# Designing a minibinder for a DUF4327 protein

The target is a bacterial DUF4327 domain-containing protein, and the sequence here may cover just one domain of it. Its site combines helical surface with neighbouring loops.

Target sequence: MSVNTVPPIRYSLDVIQDEARQLVQKGLVSRQQPIYTLCQYIPAREWVCIECELEQCDFLLRDRIGDLIGREQWDND

Starting binder, 81 residues: SKKKSRPSPRSSPRDWDLEDLEEQIELAGINLGEFLAELERSGLSLEEALRRWVEENGFTESAFKELYDLLEAYLEKRRRS

All structures and binding changes here come from a computer model judging predicted interfaces, not from measurement. Every edit is made to the binder, and each design is compared with the working design, the best found up to that point.

## The face around the target's Tyr36 and Arg62

Problem: What happens with tyrosine in place of Leu27 in helix 1 and glycine in place of Glu66 in helix 4?

Solution: The design is far less likely to bind, by the model, and is dropped. Leu27 originally rests against the target's Gln32 and Gln33, while Glu66 lies against its Tyr36 and forms a salt bridge with its Arg62. The variant cannot be placed reliably. Tyrosine may crowd the site, and glycine removes the charge and may loosen the helix, but their effects cannot be separated.

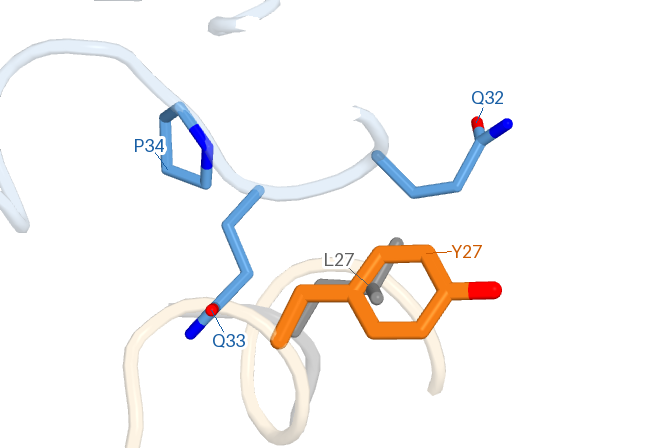
Tyrosine in place of Leu27, laid onto the earlier pose near target Gln32, Gln33 and Pro34, with the old side chain gray, the new orange and the target's residues blue. Here and below, any dashes link polar atoms that lie close in one sampled model; some don't hold up in repeat predictions, and the text doesn't count them.

Problem: How does methionine in place of Leu67, in helix 4, fare?

Solution: It comes out ahead in the prediction and joins the working design. Both side chains meet the target's Tyr36, and flexible methionine may fit the ring more comfortably. Elsewhere, binder Ser62 gains a hydrogen bond to target Trp47, while binder Pro9 and Phe59 lose contact with target Arg62 and Tyr36, respectively.

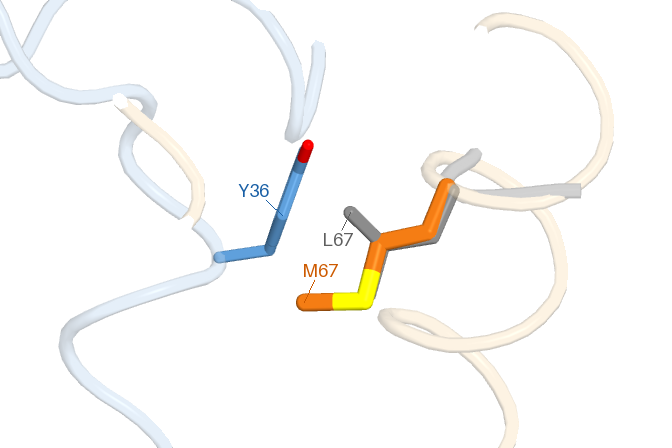
Methionine in place of Leu67, beside target Tyr36.

Problem: What follows from tryptophan in place of Pro13 in the N-terminal loop and glutamate in place of Asp69 in helix 4?

Solution: The modelled interaction gets stronger, and both edits are kept. Pro13 only grazes the target's Arg62, whereas tryptophan lies against it, an arrangement that suits an aromatic ring and a positive side chain. Glu69 just reaches the same arginine, where aspartate makes no lasting contact. Binder Ser62 loses its bond to target Trp47. Neither edit can be credited alone.

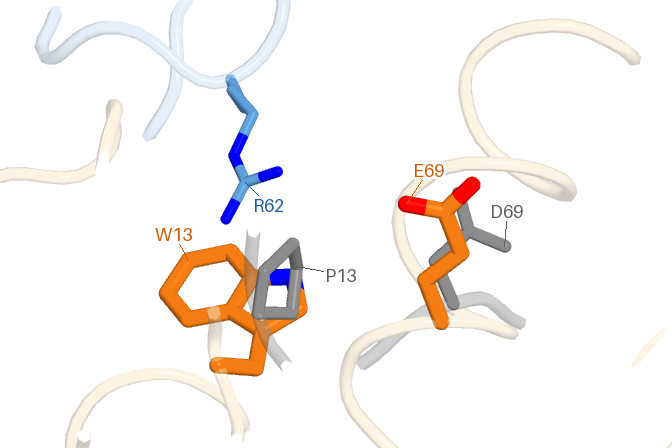
Tryptophan in place of Pro13 and glutamate in place of Asp69, with target Arg62.

Problem: How does the binder respond to glutamate in place of Ala28 in helix 1 and serine in place of Thr60 in the loop after helix 3?

Solution: The pair is predicted to diminish binding sharply and is discarded. Ala28 sits against the target's Tyr36, and Thr60 against its Cys39 and Trp47. After the edits, no dependable pose emerges. Glutamate may force charge into a tight space, while serine gives up a methyl group; either could contribute.

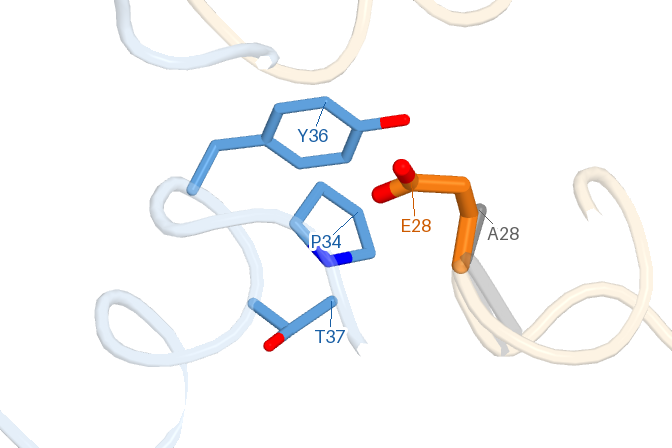
Glutamate in place of Ala28, overlaid on the earlier pose near target Pro34, Tyr36 and Thr37.

## The binder's N-terminal loop

Problem: What does glycine in place of Pro9 do?

Solution: This design is far inferior by the score and is set aside. Proline nestles against the target's Arg62, Asp63 and Arg64, with a backbone hydrogen bond to Arg62. Glycine only brushes Arg62, the pose shifts, and binder Arg6, Pro7 and Arg10 lose hydrogen bonds to the target. Glycine's flexibility probably unsettles the whole stretch.

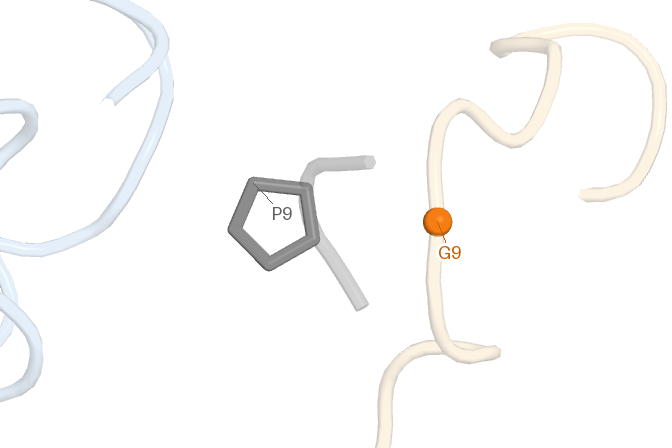
Glycine in place of Pro9, with the old binder laid onto the new pose.

Problem: What is the effect of arginine in place of Ser5?

Solution: Predicted binding is about the same, so the working design stands. Neither residue holds a contact with the target, leaving the added charge without a partner there. Binder Arg6 loses its hydrogen bond to target Gln32 at no evident cost.

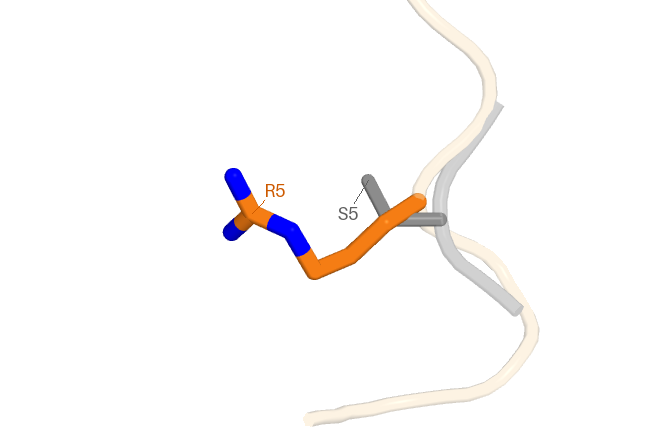
Arginine in place of Ser5, with no target residue close enough to draw.

Problem: How does glutamate in place of Asp15 compare?

Solution: It comes out level in the prediction and is not adopted. The charge is unchanged, and neither side chain engages the target consistently. Binder Ser62 regains its bond to target Trp47, while binder Arg6 loses its bond to target Gln32.

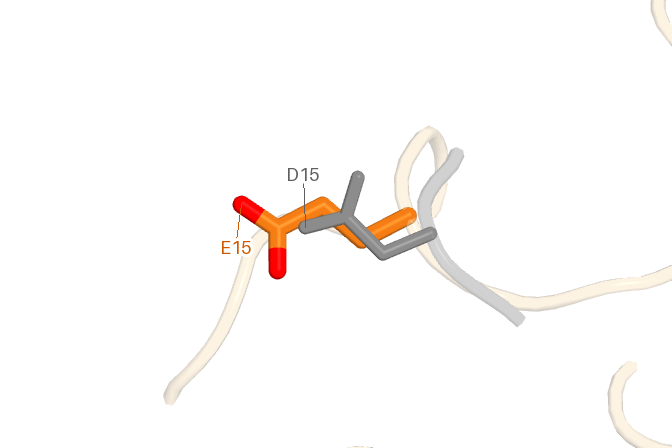
Glutamate in place of Asp15, with no target residue near enough to show.

## The binder's helices and the loop after helix 3

Problem: What comes of alanine in place of Leu27 and tryptophan in place of Gly58 in the loop?

Solution: The modelled interaction gets weaker, and neither edit stays. Alanine retains leucine's contact and backbone hydrogen bond with the target's Gln33 but no longer reaches Gln32. Tryptophan, like glycine, only skims the target's Cys39 and Gln40. The lost contact or a strained loop could be responsible.

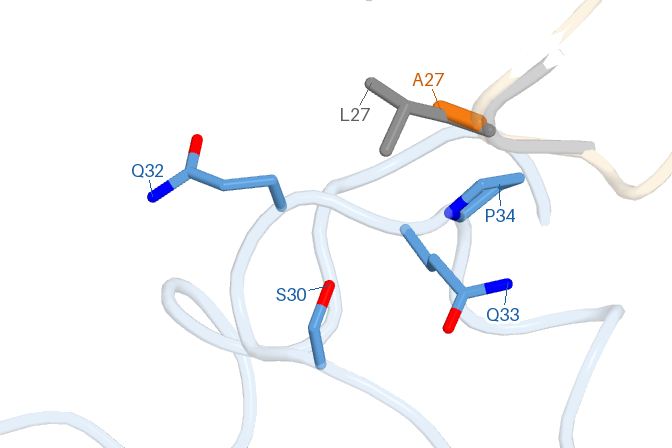
Alanine in place of Leu27, near target Ser30, Gln32, Gln33 and Pro34.

Problem: What about proline in place of Asn57 in helix 3 and histidine in place of Glu66?

Solution: The design falls far behind in the prediction and is dropped. Beforehand, Asn57 has a backbone hydrogen bond to the target's Gln40, and Glu66 lies against its Tyr36 and Arg62. Afterwards, the model finds no trustworthy arrangement. Proline may distort the helix, and histidine removes a negative charge beside arginine, but neither is tested alone.

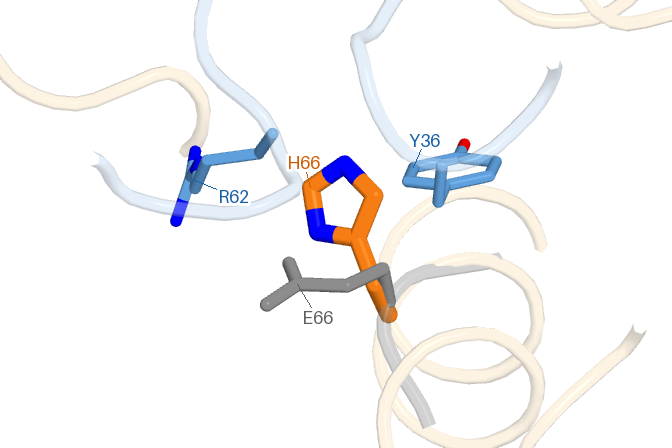
Histidine in place of Glu66, laid onto the earlier pose beside target Tyr36 and Arg62.

Problem: What does glutamate in place of Gln24, in helix 1, change?

Solution: The edit is predicted to boost binding and enters the working design. Glutamine merely grazes the target's Pro34, but the similarly sized glutamate forms a salt bridge with its Arg64, which probably explains the gain. Binder Ser62 also recovers its bond to target Trp47, while binder Arg6 loses its bond to target Gln32.

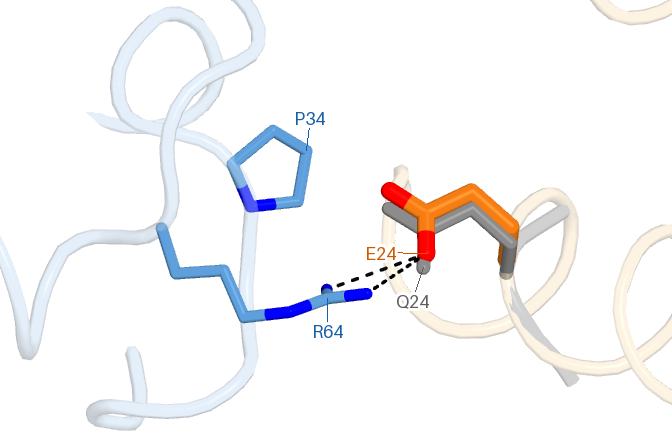
Glutamate in place of Gln24, with target Pro34 and Arg64.

Problem: How does glycine in place of Leu70, in helix 4, turn out?

Solution: It is much less likely to bind, by the model, so leucine stays. Neither residue keeps a contact with the target, so the interface does not explain this. Leucine may support the binder's fold, whereas glycine tends to destabilize helices.

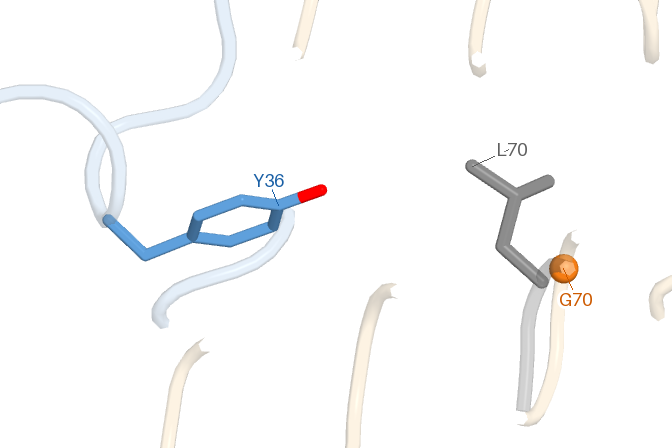
Glycine in place of Leu70, with target Tyr36.

Problem: What results from alanine in place of Phe59 in the loop?

Solution: The design is inferior by the score and is not kept. The phenyl ring covers the target's Thr37, Cys39 and Gln40, while alanine scarcely reaches Cys39. Binder Asn57 and Ser62 also lose hydrogen bonds to target Gln40 and Trp47, suggesting that the ring helps seat its neighbours.

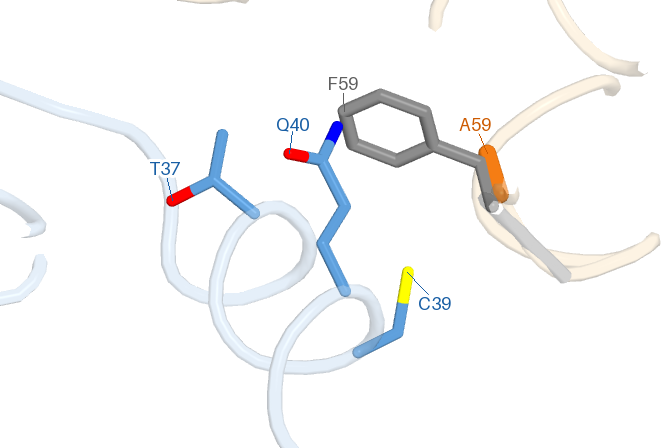
Alanine in place of Phe59, facing target Thr37, Cys39 and Gln40.

Problem: How does phenylalanine in place of Leu70 perform?

Solution: The modelled interaction gets much weaker, and the edit is discarded. Unlike leucine, phenylalanine leans on the target's Arg62, but binder Trp13 loses its own contact there. With glycine also faring badly, this position seems to need an intermediate size that supports the structure without crowding it.

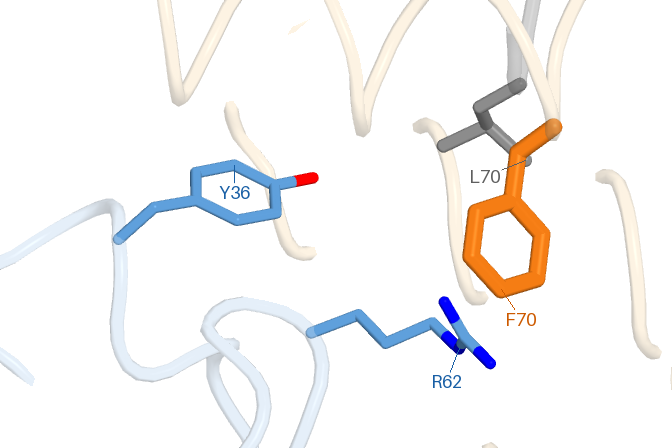
Phenylalanine in place of Leu70, near target Tyr36 and Arg62.

## Loop and helix contacts across the site

Problem: What happens with valine in place of Pro9?

Solution: The design is about as likely to bind, by the model, and proline remains. Valine keeps the backbone hydrogen bond to the target's Arg62 but gives up proline's close fit against Arg62, Asp63 and Arg64. Binder Arg10 also nestles less closely against target Asp63. Given the glycine result, a restrained backbone, which branched valine also provides, may matter more than those contacts.

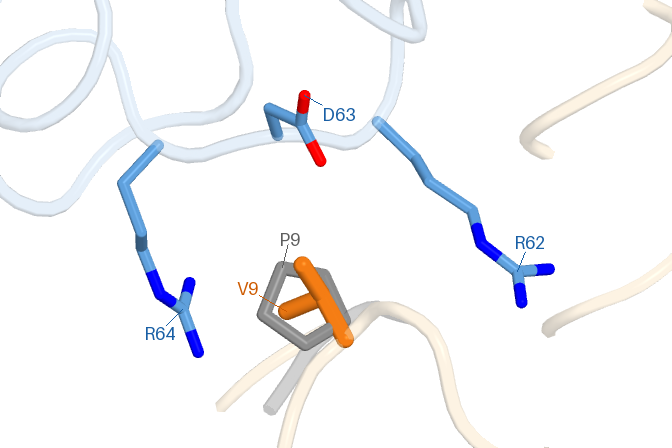
Valine in place of Pro9, alongside target Arg62, Asp63 and Arg64.

Problem: What is the outcome of valine in place of both Ser62 and Met67 in helix 4?

Solution: The pair is predicted to diminish binding greatly and is dropped. Serine hydrogen-bonds to the target's Trp47 and Glu51; valine, lacking a hydroxyl, only brushes them and Leu61. Val67 still meets target Tyr36, but binder Thr60 loses contact with target Trp47. The missing bonds are a plausible cause, though valine's poor fit to helices could matter at either position.

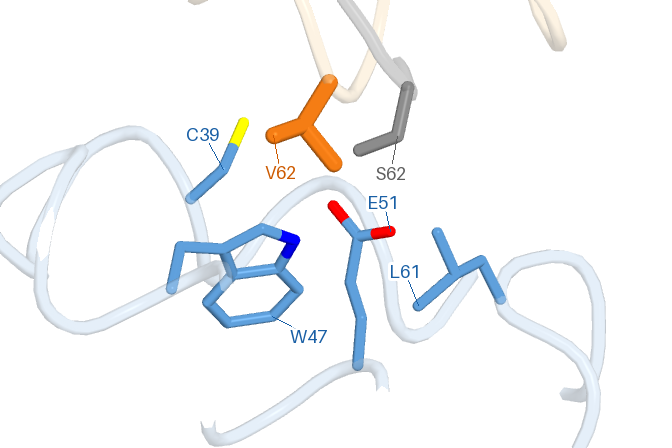
Valine in place of Ser62, near target Cys39, Trp47, Glu51 and Leu61.

Problem: How does glutamine in place of Asn57 fare?

Solution: It comes out behind in the prediction, so asparagine stays. Both residues make the backbone hydrogen bond to the target's Gln40, and the contacts leave the decline unexplained.

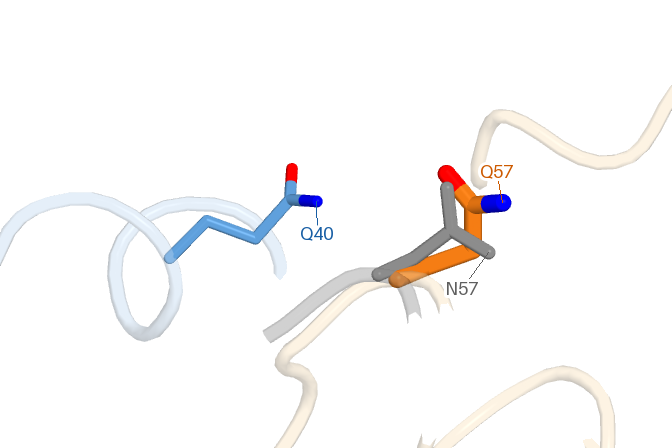
Glutamine in place of Asn57, beside target Gln40.

Problem: What follows from arginine in place of Glu24?

Solution: This design is far inferior by the score and is set aside. Glutamate's salt bridge with the target's Arg64 is no longer possible, and the binder's placement becomes uncertain. Charge repulsion is a likely reason: at this position, negative beats neutral and positive fares worst.

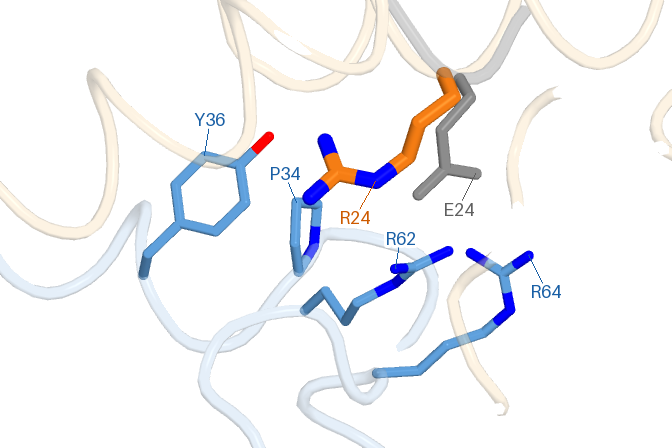
Arginine in place of Glu24, overlaid on the earlier pose near target Pro34, Tyr36, Arg62 and Arg64.

Problem: What does leucine in place of Ala63, in helix 4, do?

Solution: The modelled interaction gets far weaker, and alanine is retained. Both residues touch the target's Tyr36, but with leucine, binder Asn57 and Ser62 lose hydrogen bonds to target Gln40 and Trp47. The extra bulk probably wedges the surfaces apart.

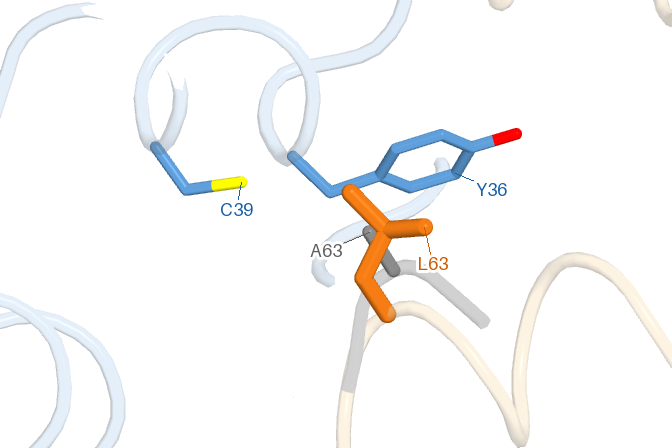
Leucine in place of Ala63, near target Tyr36 and Cys39.

## What the target wants from a binder

The best design overall carries Trp13, Glu24, Met67 and Glu69. The model places it confidently and finds it far more likely to bind than the starting design.

Final sequence: SKKKSRPSPRSSWRDWDLEDLEEEIELAGINLGEFLAELERSGLSLEEALRRWVEENGFTESAFKEMYELLEAYLEKRRRS

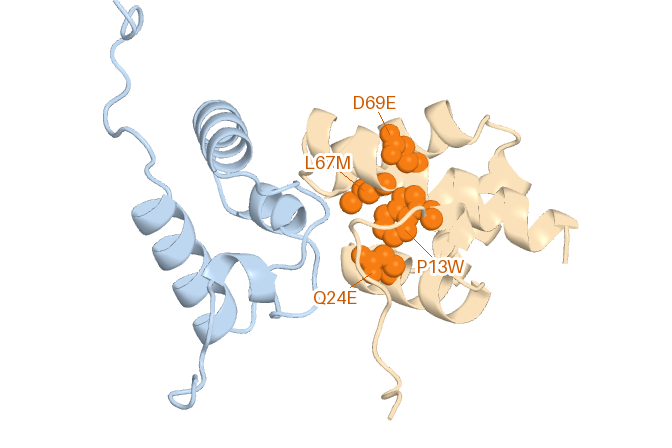
The final complex, with the target pale blue, the binder pale orange and side chains that differ from the start as orange spheres.

The predictions favor a snug fit around the target's Tyr36, with small Ala63 and flexible Met67 on the binder, and a large ring at binder position 59 covering target Thr37, Cys39 and Gln40. They favor a negative charge at binder position 24 opposite target Arg64, and proline or valine at position 9, where the backbone bonds to target Arg62. Binder Asn57 and Leu70 are also preferred, for reasons the contacts do not fully show.

Evidence for other positions comes only from paired edits. It supports keeping binder Trp13, Glu66 and Glu69 near target Arg62, Leu27 against target Gln32 and Gln33, Ala28 against target Tyr36, and Thr60 and the Ser62 hydroxyl by target Trp47.

On the binder, the predictions argue against glycine at 9 or 70, extra bulk at 63 or 70, a small side chain at 59 and a positive charge at 24.